# Editing a nanobody against an Actinomycetes esterase

Target esterase: MVLIHGNAGASVEGIWFPYLRRELEALGAEVVAETFPDPIKGRMRYWLPYLTDVIRPDERTVVVGHSSGALAAFRYAERAPLLGTFAVAGHHTDCGFELERRSGFFDEPWDWAAIRANQRFIEQFHSKDDPWVPFEVAEELHALTGSTFTALDGMGHFGSYDQRMDTFPELLAALRRRLAAPGPAAPTPPGEAP

Starting nanobody: DVQLVESGGGSVQAGGSLRLSCAASGRTSDIALMAWFRQAPGKEREFVVAIVLVGGRASYADSVKGRFTISVDNAKDTVYLQMNSLKPEDTAVYYCAAGLGMDVDFGRFIYWGLGTQVTVSS

In silico complex, binder last:
């Protein structure tokens, strides 16, 4: 398991990451929970090499990315295999924010075919009231990735400036199901009927 | 760098109103979030309200909902806090704060003003 925090000075000591680490370790999972370099700006030129050169996830690794952490997971999955990605409040556009626009994550088109092909599953959690990432962006990401999509309400950005969120039982339950299940199906390609 | 300057503080009687302003200058295009915090004597600094500058969604602390309203003038890089139905418990130094990105953790704003005093008498 690899836990990837968001930008703006977030860390793996914030929100539900300590909770998730404790619970997954209690299940016998090896958890990598490190604060990435460049944690304020969250730029791709620092985050992607940290994944490729330092952490080195592989086809047995499940990644949990919160917000910008999901961007890093998807850019990694363009290039290398994973077992699967949990994208929590994930996005694929800059959502109109200058920090996001300058991050480098949106400078090239996304290779969604490679992202889907390089992992066994993509799961997506999004709250309808997210003040940063509009729900329409999450729906588009769902269509592009063929994710298993859990839509919630009232959870905002799943922890941020206005909402302390120290636990996340819904995410843990989904992680437990994936860790117990052998050989999950590949994500559905975009444009296919349900 | 970003600089934040608060104004509009003062003294009012309970039930009164004040309007605070926070003017941002410098590299303001990087700001994604503006917020107000307050600190009463002998207490920890507490969250009052924040607004996400894209889309304009605001989040209020329960203690101020319905009484306080945040607004933004993006052309002037200025945020306003309209405070109505003020109570003695609202007495505090009010701080403007700014965050750069969507994953700002509670209480981890990057830029802070020097604060403006609000005093509400019984």
């Amino acid at each position: 398991m690899v836990l990837i925090h968001g930008n703006a000075g977030a860390s793996v000591e914030g929100i539900w990451f300590p909770y998730l680490r404790r619970e997954l370790e209690a299940l016998g999972a090896e958890v990598v929970a490190e604060t990435f370099p460049d944690p304020i700006k969250g730029r791709m030129r620092y985050w992607l090499p940290y994944l490729t050169d330092v952490i080195r996830p592989d086809e047995r690794t499940v990644v949990v990315g919160h917000s910008s952490g999901a961007l890093a997971a998807f850019r990694y999955a363009e290039r290398a295999p994973l077992l699967g990605t949990f994208a929590v409040a994930g996005h694929h556009t800059d959502c109109g924010f200058e920090l996001e626009r300058r991050s480098g994550f949106f400078d090239e088109p996304w290779d969604w075919a490679a992202i889907r092909a390089n992992q066994r599953f993509i799961e997506q959690f999004h709250s309808k009231d997210d003040p940063w990432v509009p729900f329409e962006v999450a729906e588009e990401l769902h269509a592009l990735t063929g994710s298993t999509f859990t839509a919630l309400d009232g959870m905002g950005h799943f922890g941020s400036y206005d909402q302390r969120m120290d636990t996340f039982p819904e995410l843990l339950a989904a992680l437990r199901r994936r860790l117990a299940a052998p050989g999950p199906a590949a994500p559905t390609p975009p444009g296919e009927a349900p | 760098d970003v600089q934040l300057v608060e104004s509009g503080g003062g003294s009012v009687q309970a039930g009164g109103s004040l309007r605070l302003s926070c003017a941002a200058s410098g590299r303001t295009s990087d700001i994604a979030l503006m917020a107000w915090f307050r600190q009463a004597p002998g207490k920890e600094r507490e969250f009052v309200v924040a607004i996400v500058l894209v889309g304009g969604r605001a989040s209020y602390a329960d203690s101020v909902k319905g009484r306080f309203t945040i607004s933004v003038d993006n052309a002037k890089d200025t945020v306003y806090l309209q405070m109505n139905s003020l109570k003695p418990e609202d007495t505090a130094v009010y701080y403007c704060a700014a965050g750069l990105g969507m994953d700002v953790d509670f209480g981890r704003f990057i830029y802070w003003g020097l604060g403006t005093q609000v005093t509400v008498s019984s």

The site is mostly loops, including the target's Gly6 to Ala8, His91 to Phe97, Pro131 to Val133 and His157 to Arg164. The nanobody meets it with all three CDRs and framework residue Phe47. Numbering is sequential along each chain, with no antibody scheme applied.

All structures and binding outcomes here are computed, and none comes from an assay. Each mutant is compared with the parent sequence, meaning the best design so far.

## Valine 104 to leucine

Valine 104 to leucine, when placed in the parent sequence, leaves predicted binding about where it was. This CDR3 residue keeps its contact with the target's Ala8 and its backbone hydrogen bonds to Ser160 and Tyr161, but stops packing against Tyr161. That packing seems dispensable, and the parent stands.

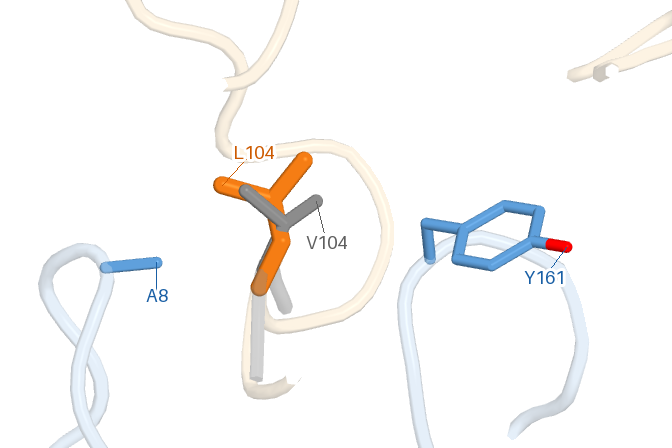
Valine 104 to leucine near Ala8 and Tyr161, with the old side chain gray, the new one orange and target residues blue. These views use one predicted model apiece and draw its polar contacts as dashes; a bond that most other predictions lack is treated as absent in the text.

## Aspartate 103 to serine

With aspartate 103 to serine, the binder is expected to bind much as before. In CDR3, the aspartate hydrogen-bonds to the target's Ser67, His157 and Asn7 backbone. Serine loses these bonds but still rests against Gly6 and Asn7, suggesting that the bonds barely repay the cost of stripping water from a carboxylate.

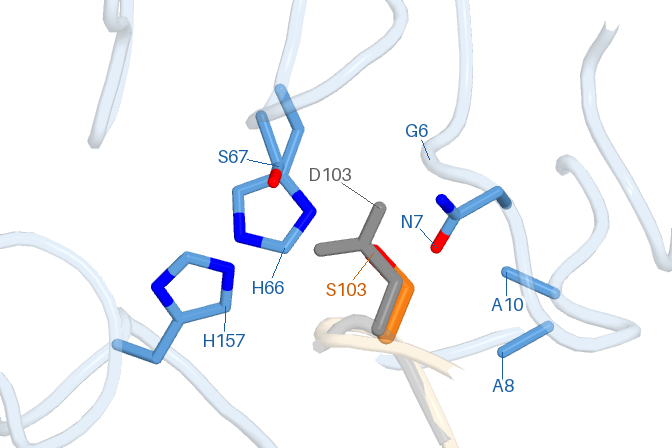
Aspartate 103 to serine near the target's Asn7, Ser67 and His157.

## Glycine 101 to tyrosine

Once glycine 101 becomes tyrosine, the predicted interaction is severely undermined. The CDR3 glycine only grazes the target's Asn7, Ala8, Leu99 and Trp132, and the mutant has no reliable placement. There may be no room for a side chain here.

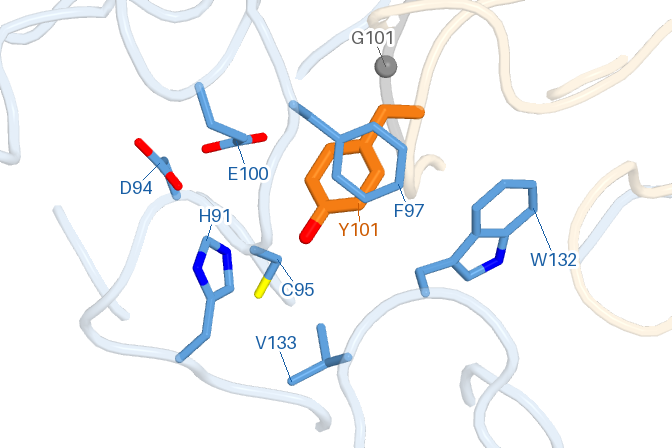
Glycine 101 to tyrosine near the target's Phe97, Glu100 and Trp132.

## Methionine 102 to phenylalanine

For methionine 102 to phenylalanine, the computed call is unfavorable. This CDR3 methionine nestles among the target's His91, Phe97, Glu100, Trp132, Val133 and His157. Phenylalanine keeps those neighbors and adds Cys95, while a backbone hydrogen bond moves from Ser160 to Asn7. The contacts do not explain the loss, though a rigid ring may fit less comfortably than a flexible chain.

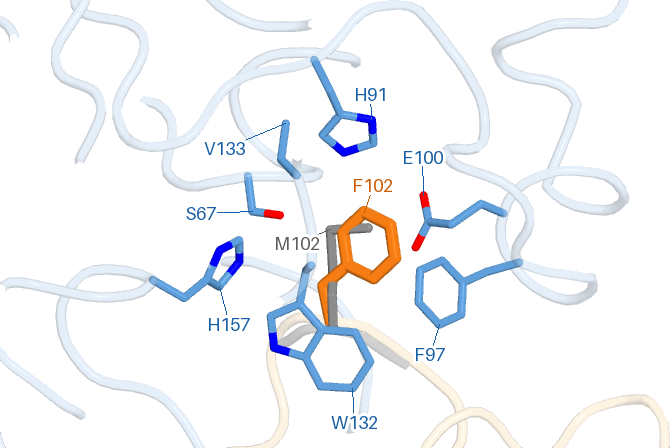
Methionine 102 to phenylalanine among the target's His91, Phe97, Trp132 and His157.

## Arginine 27 to lysine

After arginine 27 to lysine, the binder is predicted to bind about as before. The CDR1 arginine lies near the target's Arg102, and the lysine lies near its Lys41 instead. One probable repulsion replaces another, and the parent is kept.

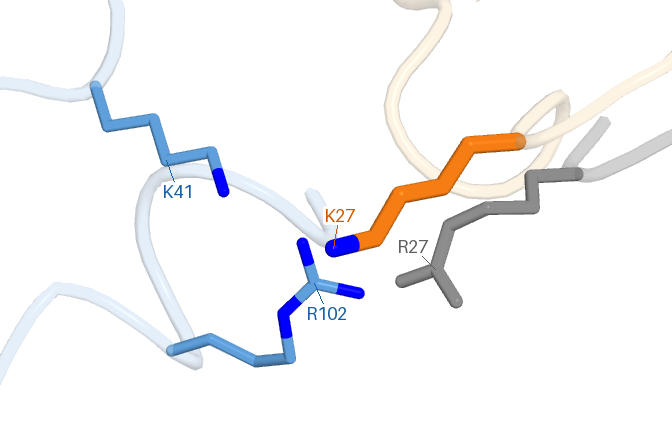
Arginine 27 to lysine near the target's Lys41 and Arg102.

## Methionine 102 to tyrosine

Methionine 102 to tyrosine shifts predicted binding sharply for the worse. No dependable pose replaces methionine's packing around the target's Phe97 and Trp132. Compared with phenylalanine, the extra hydroxyl probably adds crowding and a polar group that is hard to bury.

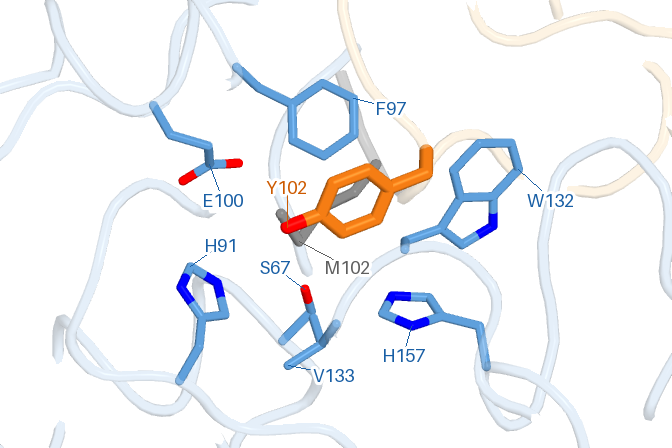
Methionine 102 to tyrosine among the target's Phe97, Trp132 and His157.

## Serine 59 to lysine

With serine 59 to lysine, the binder is expected to bind far less avidly. The CDR2 serine touches and hydrogen-bonds to the target's Asp162. Lysine might seem a natural partner for that acid, but the mutant's pose is uncertain, perhaps because the gap suits only a short side chain.

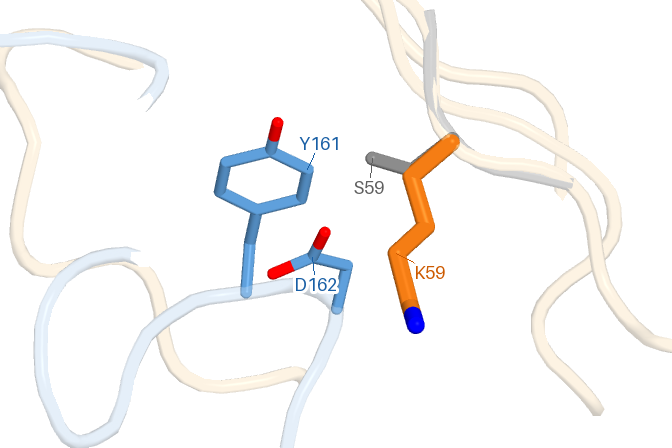
Serine 59 to lysine, overlaid on the parent's pose, near the target's Tyr161 and Asp162.

## Methionine 102 to glutamate

Once methionine 102 becomes glutamate, the modelled interaction is greatly weakened, with no trustworthy pose. Methionine's pocket is largely aromatic and includes the target's Glu100, so a negative charge would likely be both poorly solvated and repelled.

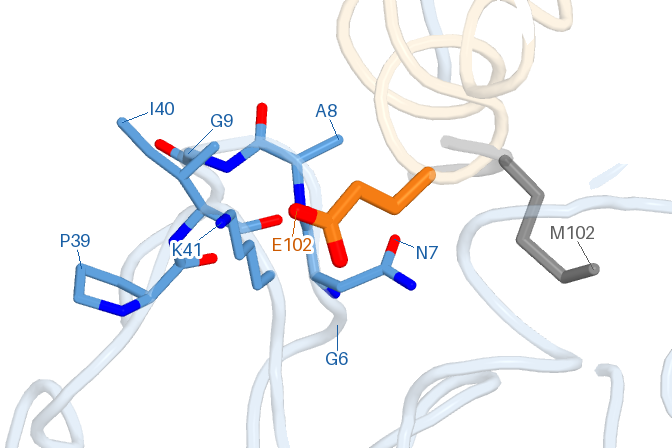
Methionine 102 to glutamate, overlaid on the parent's pose, with the target's Asn7, Ala8 and Ile40.

## Glycine 101 to lysine

For glycine 101 to lysine, the predicted call is strongly unfavorable. Glycine's light touch on the target gives way to an unresolved pose. A flexible side chain fares as poorly as a ring, suggesting tight space or a backbone shape that needs glycine.

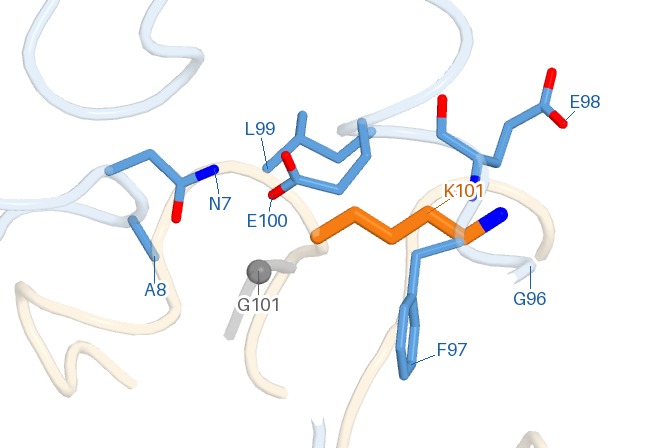
Glycine 101 to lysine, overlaid on the parent's pose, near the target's Asn7, Leu99 and Glu100.

## Leucine 33 to phenylalanine

After leucine 33 to phenylalanine, the binder is predicted to bind more loosely. The CDR1 leucine lies against the target's Trp132 and Tyr161, whereas the mutant cannot be placed with confidence. Another ring may be too bulky beside these aromatics.

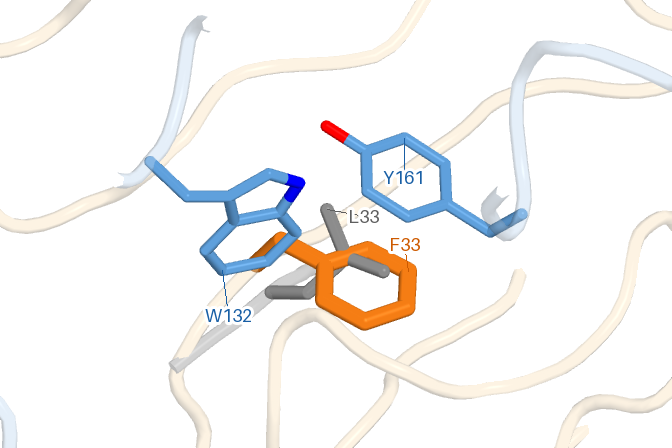
Leucine 33 to phenylalanine beside the target's Trp132 and Tyr161.

## Aspartate 103 to glutamine

Aspartate 103 to glutamine leaves computed binding essentially unchanged. Glutamine loses the aspartate's hydrogen bonds and only brushes target residues such as Asn7, His66 and Ser160. The binder's Met102 and Val104 also lose backbone bonds to Ser160. As with serine, this polar network appears optional. The parent is still the starting design.

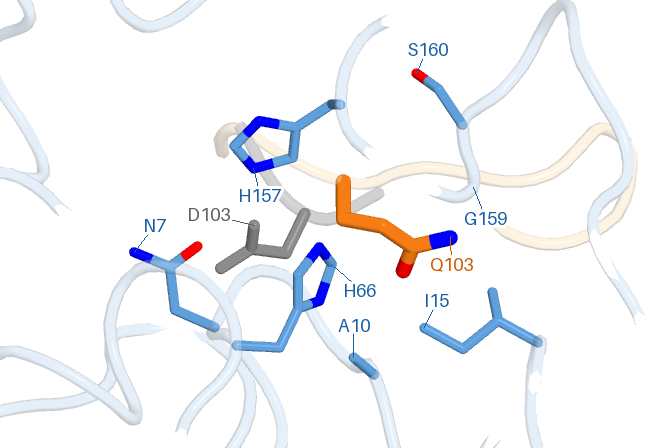
Aspartate 103 to glutamine near the target's Asn7, His66 and His157.

## Valine 52 to isoleucine

With valine 52 to isoleucine, the binder is expected to bind far more avidly. This CDR2 residue keeps its packing on the target's Phe97, Trp132 and Tyr161 and now reaches Pro131, so the added carbon plausibly fills a hydrophobic gap.

Elsewhere, the binder's Ser59 gains a hydrogen bond to Tyr161, its Asp103 gains a backbone bond to Asn7, and its Leu100 meets the target's Leu99. Backbone bonds to Ser160 are lost. This mutant becomes the parent sequence.

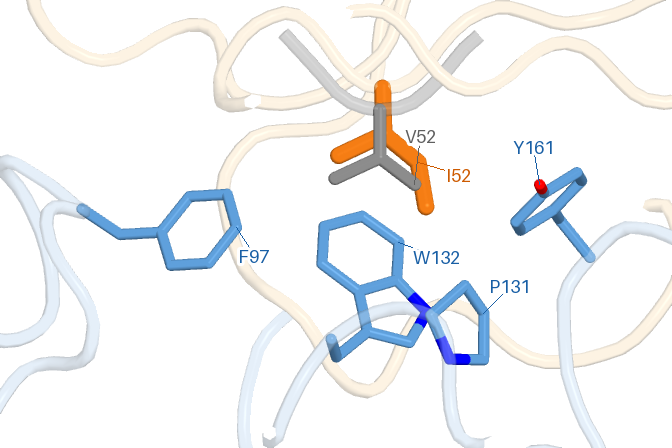
Valine 52 to isoleucine among the target's Phe97, Pro131, Trp132 and Tyr161.

## Methionine 102 to aspartate

Once methionine 102 becomes aspartate, the expected interaction is badly undermined, and no convincing pose emerges. Like glutamate, aspartate presumably trades methionine's nonpolar packing for an unwelcome charge near the target's Glu100.

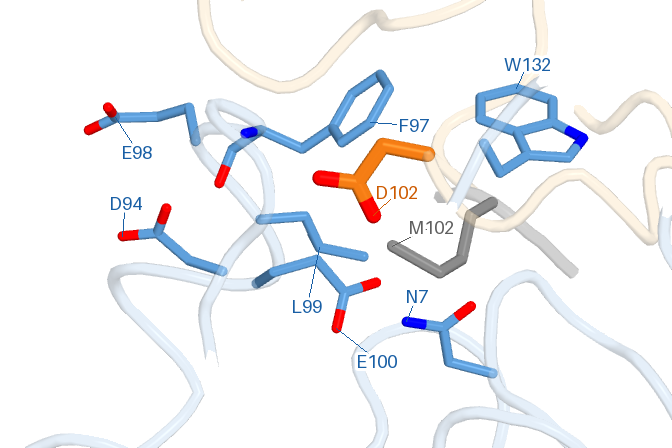
Methionine 102 to aspartate, overlaid on the parent's pose, near the target's Phe97, Glu100 and Trp132.

## Arginine 57 to histidine

For arginine 57 to histidine, the computed call is favorable. The CDR2 arginine packs against the target's Pro131 and hydrogen-bonds to the Asp129 backbone. Histidine keeps only the proline contact. The contacts leave the gain unexplained, though a compact ring may cost less to hold in place than a long charged chain. The parent now carries both Ile52 and His57.

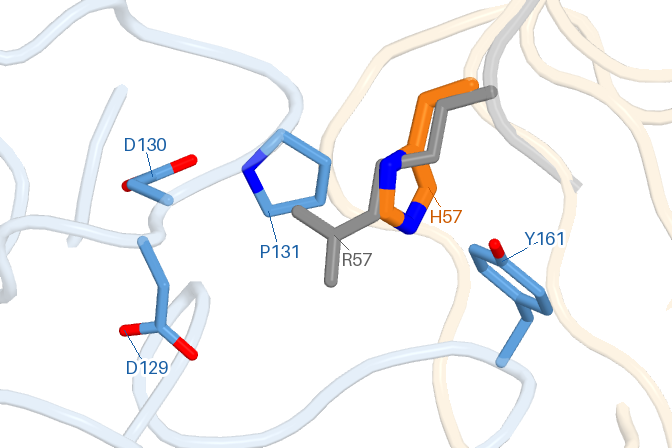
Arginine 57 to histidine near the target's Asp129 and Pro131.

## Glycine 101 to histidine

After glycine 101 to histidine, the binder is predicted to bind much more loosely. Glycine skims the target's Asn7, Ala8, Glu100 and Trp132, while the mutant lacks a credible pose. This again suggests little tolerance for a sizable side chain.

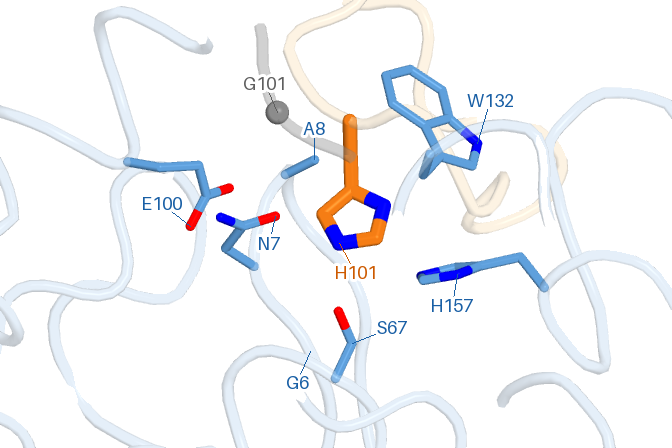
Glycine 101 to histidine, overlaid on the parent's pose, near the target's Asn7, Glu100 and Trp132.

## Methionine 102 to proline

Methionine 102 to proline shifts predicted binding unfavorably. Of methionine's packing partners on the target, only Trp132 and His157 remain, and the backbone hydrogen bonds to Asn7 and Trp132 disappear. The binder's Asp103 also loses some hold on Asn7. Proline probably underfills the pocket and constrains the loop.

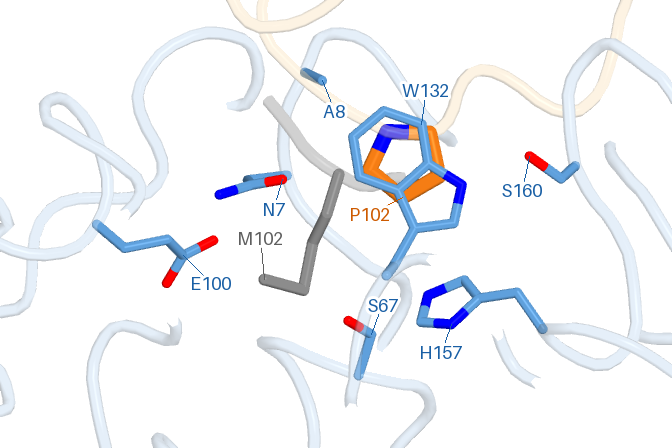
Methionine 102 to proline near the target's Asn7, Trp132 and His157.

## Alanine 32 to valine

With alanine 32 to valine, the binder is predicted to bind less avidly. The CDR1 alanine touches the target's Phe97 and Trp132, but valine keeps only Trp132. The binder's Ile52 and Ser59 also lose their contacts with Tyr161, suggesting that the branched side chain pushes the surfaces out of register.

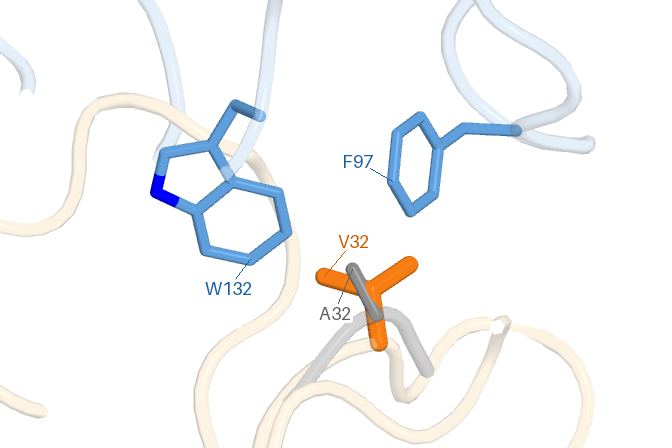
Alanine 32 to valine beside the target's Phe97 and Trp132.

## Isoleucine 52 to phenylalanine

Once isoleucine 52 becomes phenylalanine, the predicted interaction is heavily undermined. The ring touches the same target residues, but the binder's Val54 loses Phe97 and its His57 loses Pro131. A space that suits isoleucine better than valine seems overfilled by phenylalanine.

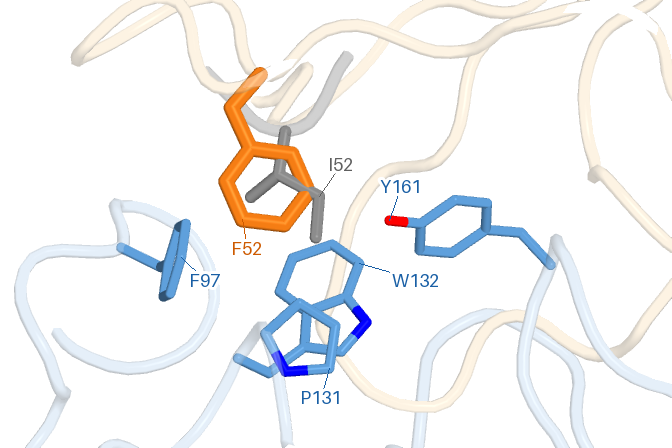
Isoleucine 52 to phenylalanine among the target's Phe97, Pro131, Trp132 and Tyr161.

## The resulting design

The best design combines valine 52 to isoleucine with arginine 57 to histidine. It is predicted to bind far better than the start, with moderate confidence in the modelled interface.

Final nanobody: DVQLVESGGGSVQAGGSLRLSCAASGRTSDIALMAWFRQAPGKEREFVVAIILVGGHASYADSVKGRFTISVDNAKDTVYLQMNSLKPEDTAVYYCAAGLGMDVDFGRFIYWGLGTQVTVSS

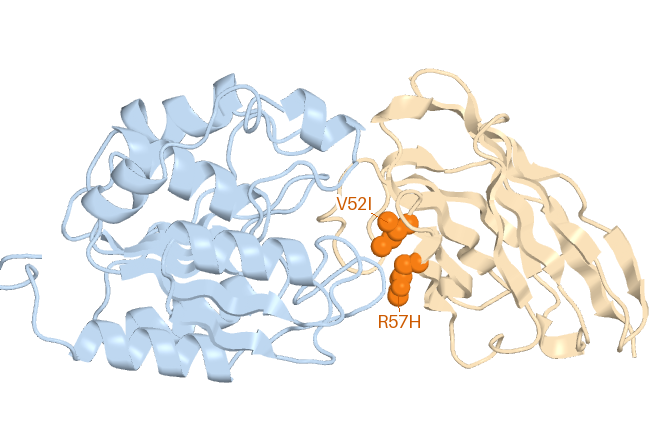
The final complex, with the target pale blue, the binder pale orange and the edited Ile52 and His57 side chains as orange spheres.

## What this target wants

The predictions favor closely fitted nonpolar side chains against the target's Phe97, Pro131, Trp132 and Tyr161. On the binder, that means alanine at 32, leucine at 33, isoleucine at 52 and flexible methionine at 102. They also favor glycine at 101, a short hydrogen-bonding serine at 59 facing Asp162, and histidine over arginine at 57 beside Pro131.

Binder positions 27, 103 and 104 tolerate the replacements tried, without predicted gain. The changes to avoid are extra bulk at 32, 33 or 101, phenylalanine at 52, lysine at 59, and acids, aromatics or proline at 102. Across these models, side-chain fit appears to matter more than keeping every hydrogen bond.